The surface this binder covers lies near the C-terminal end of a pentapeptide repeat-containing protein from Cyanophyceae. It consists mostly of loops, with a little helix at one edge, and mixes acidic side chains with hydrophobic ones.

Target sequence: MLDRHERARLSLIINGGKRLPLIRRDIMFSSGATELLERYATGVRDFSRANLRAIVLKQANLRGINLQDADLGDANLLNADLMEADLSSANLSHASLQKADLTQANLESATLHKADMREAKLHGTRLCGADLREVNLSNADLRDADLKGATLSGADLLHASFYRANLGGADLRGADLFQVHLKDAYFDDKTQFDPGFDPIALKMQRSG

Starting minibinder, 65 residues: MITDEEAKRQIKTDFGRWALRQAIMRLEKEGYLERYSPEELREIILEVLKAFLAYLFGVPYEPSQ

Co-folded model of the target and the binder:
Amino acid sequence: MLDRHERARLSLIINGGKRLPLIRRDIMFSSGATELLERYATGVRDFSRANLRAIVLKQANLRGINLQDADLGDANLLNADLMEADLSSANLSHASLQKADLTQANLESATLHKADMREAKLHGTRLCGADLREVNLSNADLRDADLKGATLSGADLLHASFYRANLGGADLRGADLFQVHLKDAYFDDKTQFDPGFDPIALKMQRSG
Amino acid sequence: MITDEEAKRQIKTDFGRWALRQAIMRLEKEGYLERYSPEELREIILEVLKAFLAYLFGVPYEPSQ
């Protein structure tokens, strides 16, 4: 009896190796993406603790989804709408989040190690205690984000905006701060910077 | 605008050395350290540093010709 993968291979052989429009849809989806999107469309929002490694959800509407504690390692979330999503404590290591809309999302204690978040919208996002080591946040919008206690060591922050973001207790050692916008971002005595960094010269505000 | 002389003076401070390290780190990420001779790199690093210092001090940057 042929499973779905065997039928897909047979379709390629029968069609002379040409990829049909349906093949593009099949290639774009992991085994769980179609099911997740169908359930979401019926109003299901609780996908907490789901195993979604390497799932392909490009451009998906996932507004308000609950992915707390989910495993999204290596997931493709390019240009996804995750506004107000709960991703607290989720694993997003190596995920593609380029241009994703995470406005007002909860990423508290999430793991984003080596994630690609270039041009992500993170306005007002909660990132307290998040692991952002070696993340790519170049050109990202982090205005009003809460990064209290987040680890940003090794992060690429080129042209990122932290206007009024909270960096209290954050670890920025080894981060690439070339042309970062830190005006009115908050820091405190626990915020860690590389030697010679001057938060006052960058127009940051001391909190507390 | 930041002159060559002012940039060289700034790298004698802790803040200026930090800015220099940021410029070098950025150029490393862009692959410049492997593409150019040491003599060319010194000139490129100085120009990038001047641009970054101008950004940090809120003054206009005009690249050298």
């Amino acid at each position: 009896m042929l499973d779905r993968h065997e039928r897909a291979r047979l379709s390629l052989i029968i069609n002379g190796g040409k990829r049909l429009p349906l093949i593009r849809r099949d290639i774009m989806f992991s085994s769980g993406a179609t099911e997740l999107l169908e359930r979401y469309a019926t109003g299901v929002r609780d996908f907490s603790r789901a195993n979604l490694r390497a799932i392909v959800l490009k451009q998906a509407n996932l507004r308000g989804i609950n992915l707390q504690d989910a495993d999204l390692g290596d997931a493709n979330l390019l240009n996804a709408d995750l506004m107000e999503a709960d991703l607290s404590s989720a694993n997003l290591s190596h995920a593609s989040l380029q241009k994703a809309d995470l406005t007002q999302a909860n990423l508290e204690s999430a793991t984003l190690h080596k994630a690609d978040m270039r041009e992500a919208k993170l306005h007002g996002t909660r990132l307290c205690g998040a692991d952002l080591r070696e993340v790519n946040l170049s050109n990202a919008d982090l205005r009003d984000a809460d990064l209290k206690g987040a680890t940003l060591s090794g992060a690429d922050l080129l042209h990122a905006s932290f206007y009024r973001a909270n960096l209290g207790g954050a670890d920025l050692r080894g981060a690439d701060l070339f042309q970062v916008h830190l005006k009115d971002a908050y820091f405190d005595d626990k915020t860690q910077f590389d030697p010679g960094f001057d938060p006052i010269a960058l127009k940051m505000q001391r909190s507390g | 605008m930041i002159t060559d002389e002012e940039a060289k003076r700034q790298i004698k401070t802790d803040f200026g050395r930090w800015a220099l390290r940021q410029a070098i780190m950025r150029l490393e990420k862009e692959g410049y350290l492997e593409r150019y001779s040491p003599e060319e790199l010194r000139e490129i690093i100085l120009e990038v540093l001047k641009a970054f210092l101008a950004y940090l001090f809120g003054v206009p940057y005009e690249p050298s010709q």

From the binder's second helix, F15 and W18 lie against a patch that includes target L177, F197 and L202, while R26 and K29 pair with target D156 and D176. The third helix covers target F178 and Q179. All structures and outcomes here are computed rather than measured, so each change in binding reflects a model's assessment of the interface. Every candidate makes replacements in the baseline, the best binder so far.

Problem: My colleague thinks D14T+F15H+F52Y will be predicted to bind more poorly than the starting design. Do you agree?

Solution: Yes, predicted binding is far poorer, and the baseline stays. No reliable placement emerges, so only the old contacts offer clues. Binder F15 rests on target D198, A201 and L202, F52 on target F178 and Q179, and D14 just grazes target G196. Making both phenylalanines more polar may spoil their packing.

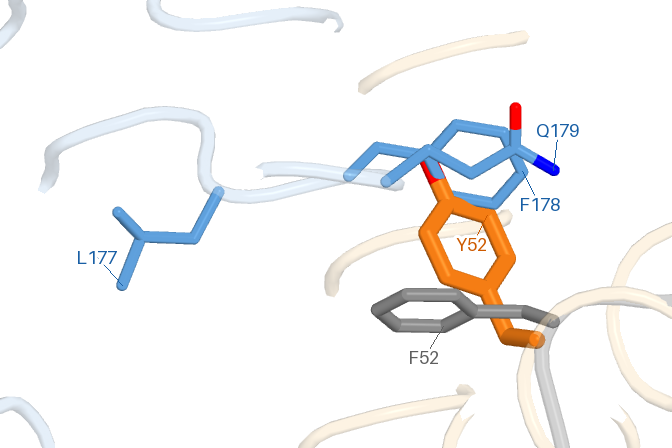
F52Y is overlaid on the earlier design's pose near target L177, F178 and Q179, with the old side chain gray, the new one orange and target residues blue. Only one of the repeated predictions is pictured each time, with dashes for its possible hydrogen bonds; a bond that most other predictions lack is treated as absent in the text.

Problem: Is complex formation favoured or disfavoured by V48F+Y55F?

Solution: Favoured, the model predicts, and both replacements enter the baseline. Binder F48 meets target F178 as valine did, now with an aromatic ring. Binder position 55 gives up a hydrogen bond to the backbone of target V180, but its packing extends from target Q179 to V180 and H181. Either replacement could supply the gain.

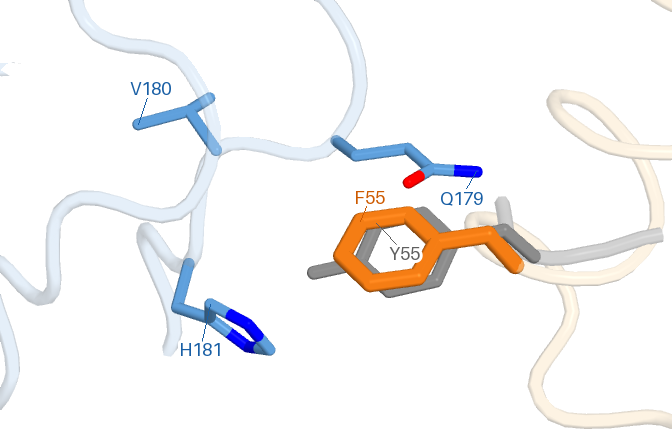
Y55F is shown beside target Q179, V180 and H181.

Problem: How would A51K change the interaction with the target?

Solution: It is predicted to strengthen it, and K51 is carried forward. Alanine and lysine both merely brush target Q179, so the contacts do not explain this. Added positive charge may suit the acidic surface.

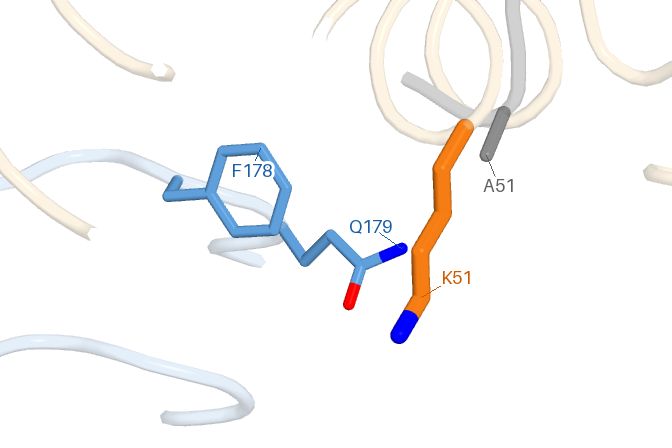
A51K appears with target F178 and Q179.

Problem: What would you expect if L27A+K29N+E62R were applied to the binder?

Solution: Expect stronger binding, and all three join the baseline. Binder position 29 trades salt bridges with target D156 and D176 for a hydrogen bond to D176, while binder M25 gains contact with target A175. Binder positions 27 and 62 have no lasting target contact before or after. A neutral amide appears sufficient at 29, though the credit cannot be divided.

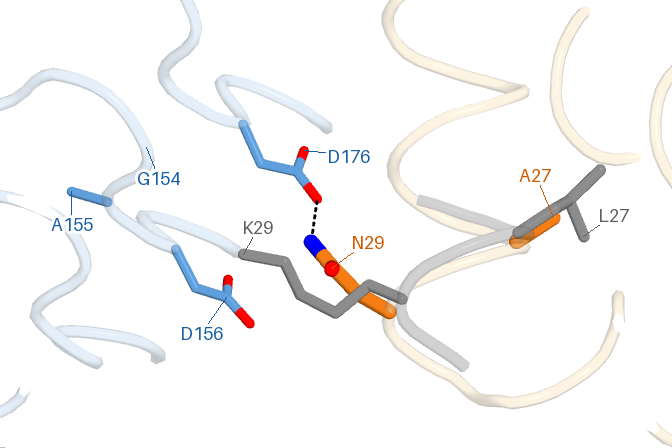
K29N and L27A are shown with target G154, A155, D156 and D176.

Problem: If we swap in F15I+F48W+K51E, does the binder hold on any differently?

Solution: Yes, its predicted hold is far weaker, with no dependable bound arrangement, so the baseline stands. Binder F48 and K51 both lean on target F178 in the current baseline. Tryptophan might crowd that spot, glutamate brings negative charge toward an acidic surface, and isoleucine may not match binder F15's reach across target D198, A201 and L202.

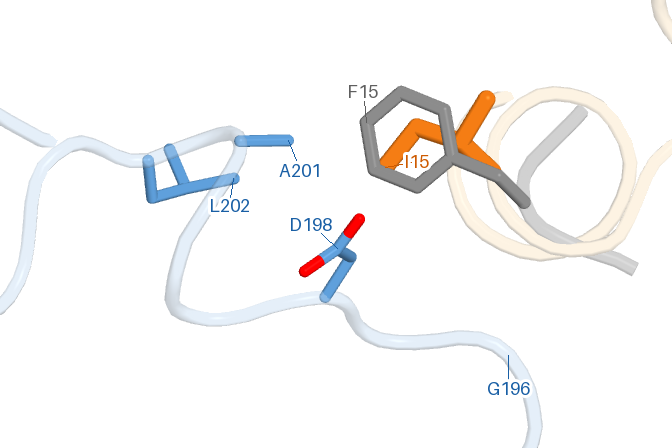
F15I is laid onto the earlier design's pose beside target G196, D198, A201 and L202.

Problem: Is it true, as my colleague suspects, that Q22V+L56R lowers predicted binding?

Solution: Yes, greatly. The model cannot place this candidate confidently, and it is dropped. Valine's side chain cannot make binder Q22's hydrogen bond to the backbone of target L177, and arginine puts a charge where binder L56 meets hydrophobic target L202. Either could be costly.

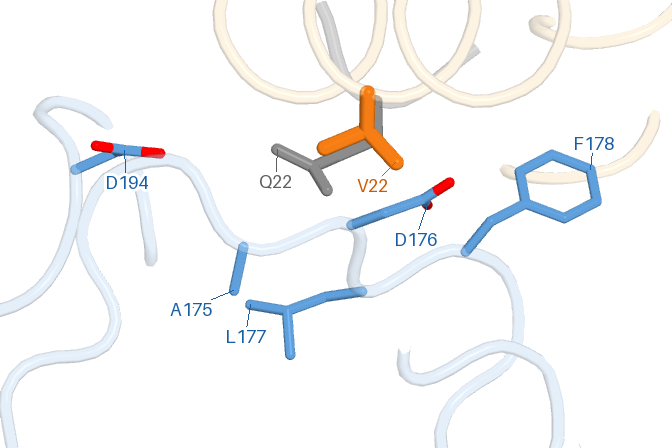
Q22V is drawn with target A175, D176, L177, F178 and D194.

Problem: Does K8R+W18Y+F52Y favour or disfavour complex formation?

Solution: It strongly disfavours it in the model, leaving the bound geometry uncertain and the baseline unchanged. Binder W18 spreads over target L177, G196 and F197, which tyrosine's smaller ring may cover poorly. Binder K8, in the first helix, makes no regular contact, but the hydroxyl added at 52 is another suspect.

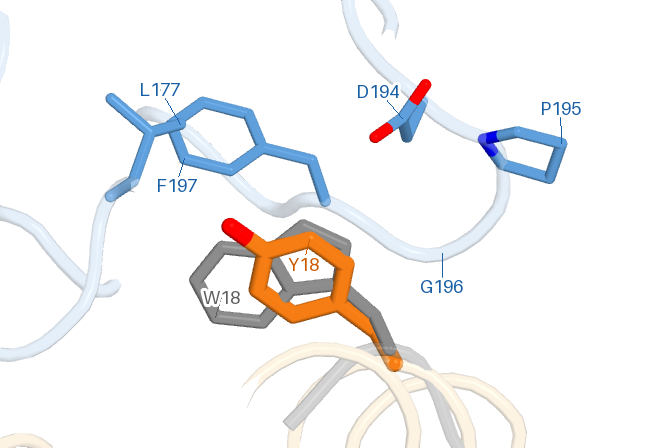
W18Y is shown among target L177, P195, G196 and F197.

Problem: How would the interaction respond to A23V+N29K+K51A?

Solution: It is predicted to weaken sharply, and none of these is kept. Binder V23 presses on target F178, which alanine only skimmed, and K29 recovers its salt bridges to target D156 and D176. However, binder positions 48 and 51 both lose target F178, and binder M25 loses target A175. The new contacts apparently fail to repay the lost packing.

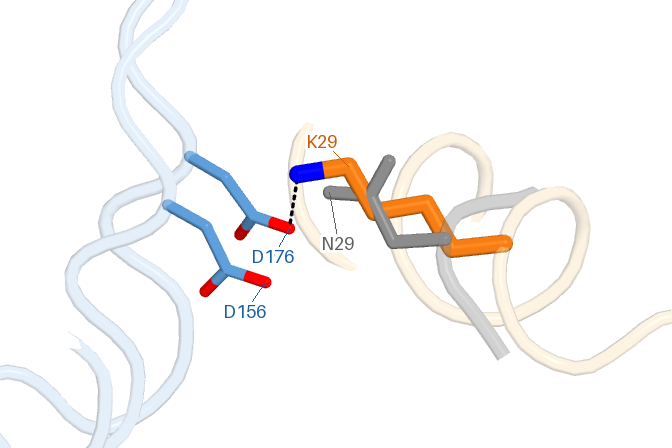
N29K appears beside target D156 and D176.

Problem: What would you expect from E28D+L41R+F52Y?

Solution: Expect much weaker binding, so the baseline remains. Binder Y52 still packs against target F178 and Q179 and adds a hydrogen bond to the backbone of target L177, while binder positions 28 and 41 stay off the interface. The contacts do not account for the drop. Perhaps burying the hydroxyl costs more than its bond returns, or arginine disturbs the packing of the binder's third helix.

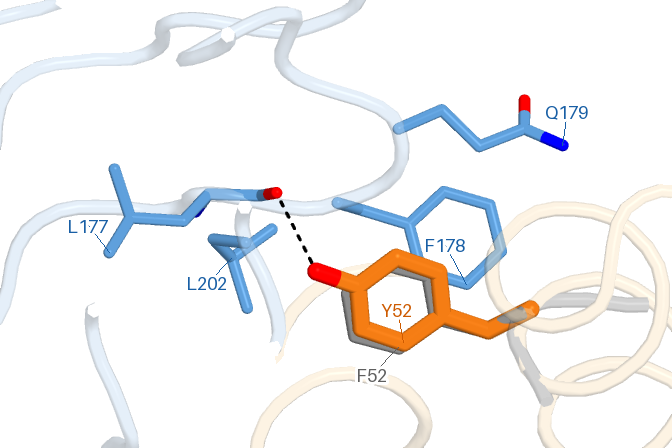
F52Y is drawn with target L177, F178, Q179 and L202.

Problem: If we swap in E28K+E34K+L41I, does the binder's hold change?

Solution: Yes, it is predicted to hold on better, and this becomes the baseline. None of these positions consistently touches the target, before or after, so direct contacts give no explanation. Turning two glutamates into lysines, one in the second helix and one in a loop, may improve long-range attraction to the site's aspartates.

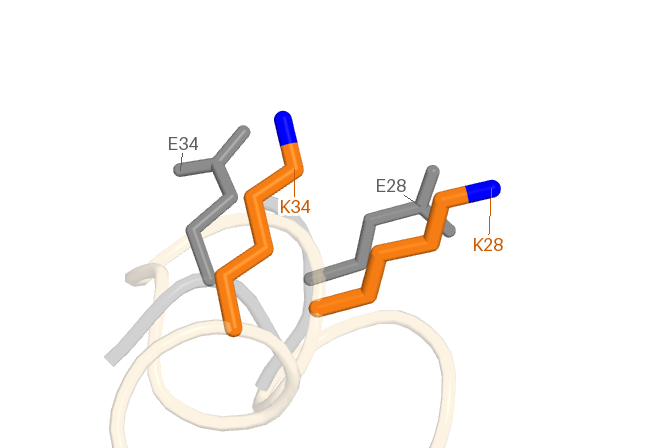
E28K and E34K are shown, with no target residue close enough to draw.

Problem: My colleague expects R26L+F55Y to bind more poorly than the baseline. What is your opinion?

Solution: The prediction sides with your colleague by a wide margin. The candidate finds no convincing placement and is set aside. Binder R26 forms salt bridges with target D156 and D176 while lying against L158 and F178, and leucine cannot supply that charge pairing. Restoring tyrosine at binder position 55 might also undo packing against target V180 and H181.

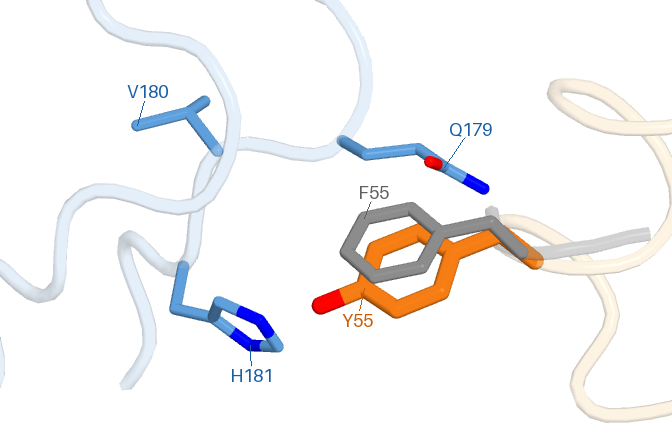
F55Y is overlaid on the earlier design's pose near target Q179, V180 and H181.

Problem: Is complex formation favoured or disfavoured by A23I?

Solution: Heavily disfavoured in the prediction, so alanine stays. Binder A23, in the second helix, makes only glancing contact with target F178. A bulky, branched side chain may crowd that ring, although there is no trustworthy complex to inspect.

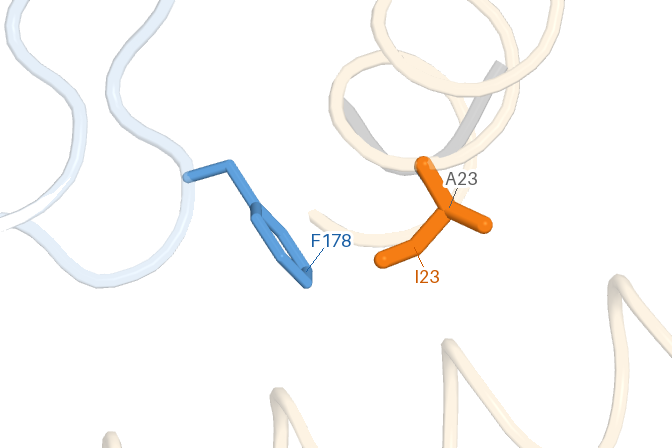
A23I appears next to target F178.

Problem: How would A23W change the interaction?

Solution: It would weaken it severely, according to the model, and alanine is again retained. Placement is uncertain here too. Tryptophan could in principle stack against target F178, but its failure alongside isoleucine suggests that alanine's light contact reflects a tight space.

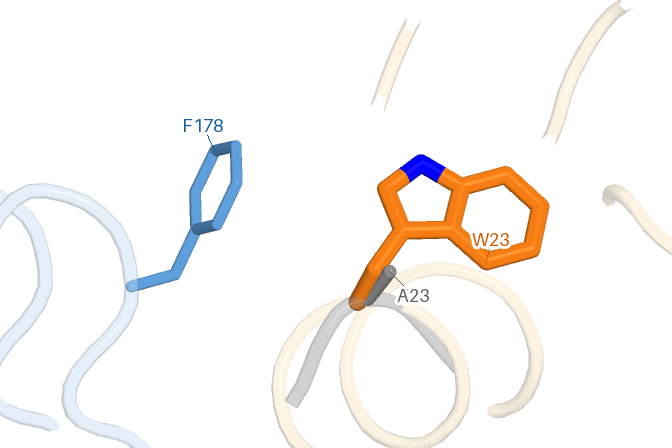
A23W appears next to target F178.

Problem: What would you expect if R26K were applied to the baseline?

Solution: Expect far weaker binding. No bound arrangement is predicted with confidence, and arginine stays. Lysine preserves the positive charge, so charge alone seems insufficient. Arginine's longer reach and flat guanidinium group probably let it engage target D156 and D176 together while resting on L158 and F178.

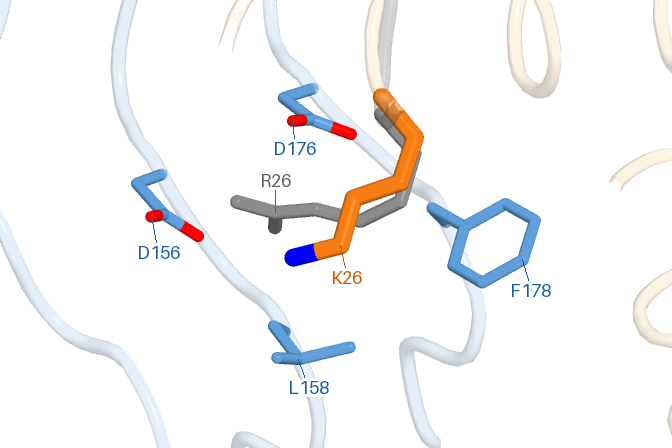
R26K is shown with target D156, L158, D176 and F178.

Problem: With M25K+K51E+F52Y swapped in, does the binder hold on any differently?

Solution: Yes, it loses much of its predicted hold, and the baseline is kept. Binder position 25 still touches target D176, adding a salt bridge to D194 and a hydrogen bond to the A175 backbone. Binder E51 keeps target F178 and exchanges packing on Q179 for a hydrogen bond, while binder Y52 again bonds to the backbone of target L177. These gains do not explain the loss. Stripping water from polar groups, or reversing the charge at 51, may outweigh them.

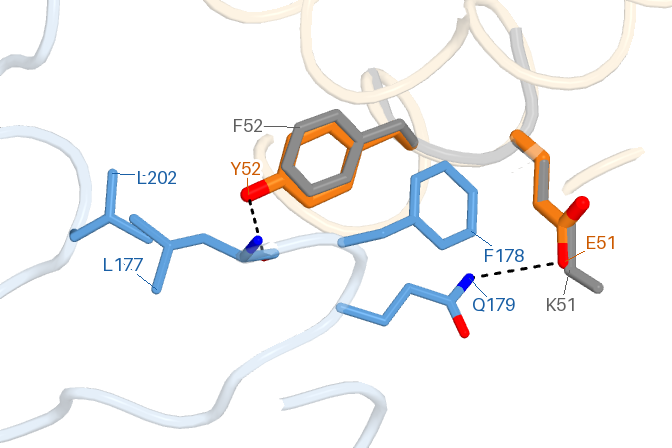
F52Y and K51E are drawn with target L177, F178, Q179 and L202.

The best design overall is the baseline established by E28K+E34K+L41I. It carries L27A+E28K+K29N+E34K+L41I+V48F+A51K+Y55F+E62R, has a confidently modelled interface, and is predicted to bind far better than the start.

Final sequence: MITDEEAKRQIKTDFGRWALRQAIMRAKNEGYLKRYSPEEIREIILEFLKKFLAFLFGVPYRPSQ

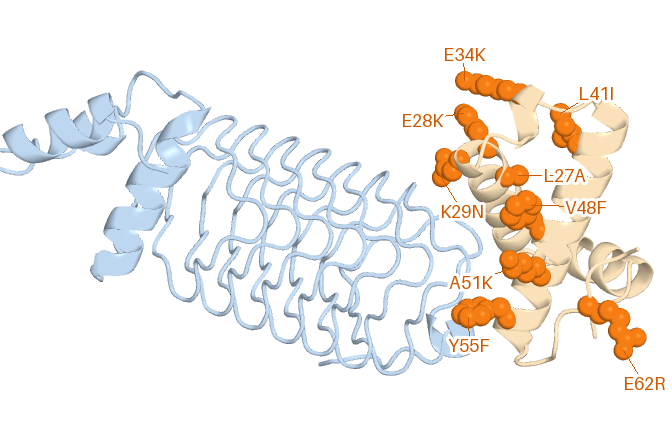
The whole final complex shows the target in pale blue and the binder in pale orange, with side chains that differ from the start as orange spheres.

The predictions favour a second helix with large aromatics, F15 and W18, over the patch around target L177, F197 and L202. Binder R21 and Q22 supply hydrogen bonds to the backbones of target P195 and L177. The acidic target pair D156 and D176 calls for arginine at binder position 26, with M25 and a neutral N29 also meeting D176. On the third helix, the favoured arrangement sets F48, K51, F52 and F55 along target F178 through H181, and hydrophobic L56 against target L202.

Lysine at binder position 51 helps on its own in the model, and positive charge outside the interface accompanies other gains. The predictions argue most directly against bulk at 23 and against replacing R26, even with lysine. Glutamate at 51 and tyrosine at 52 also deserve caution: neither is tried alone, but every candidate carrying one fares far worse, even when it gains hydrogen bonds.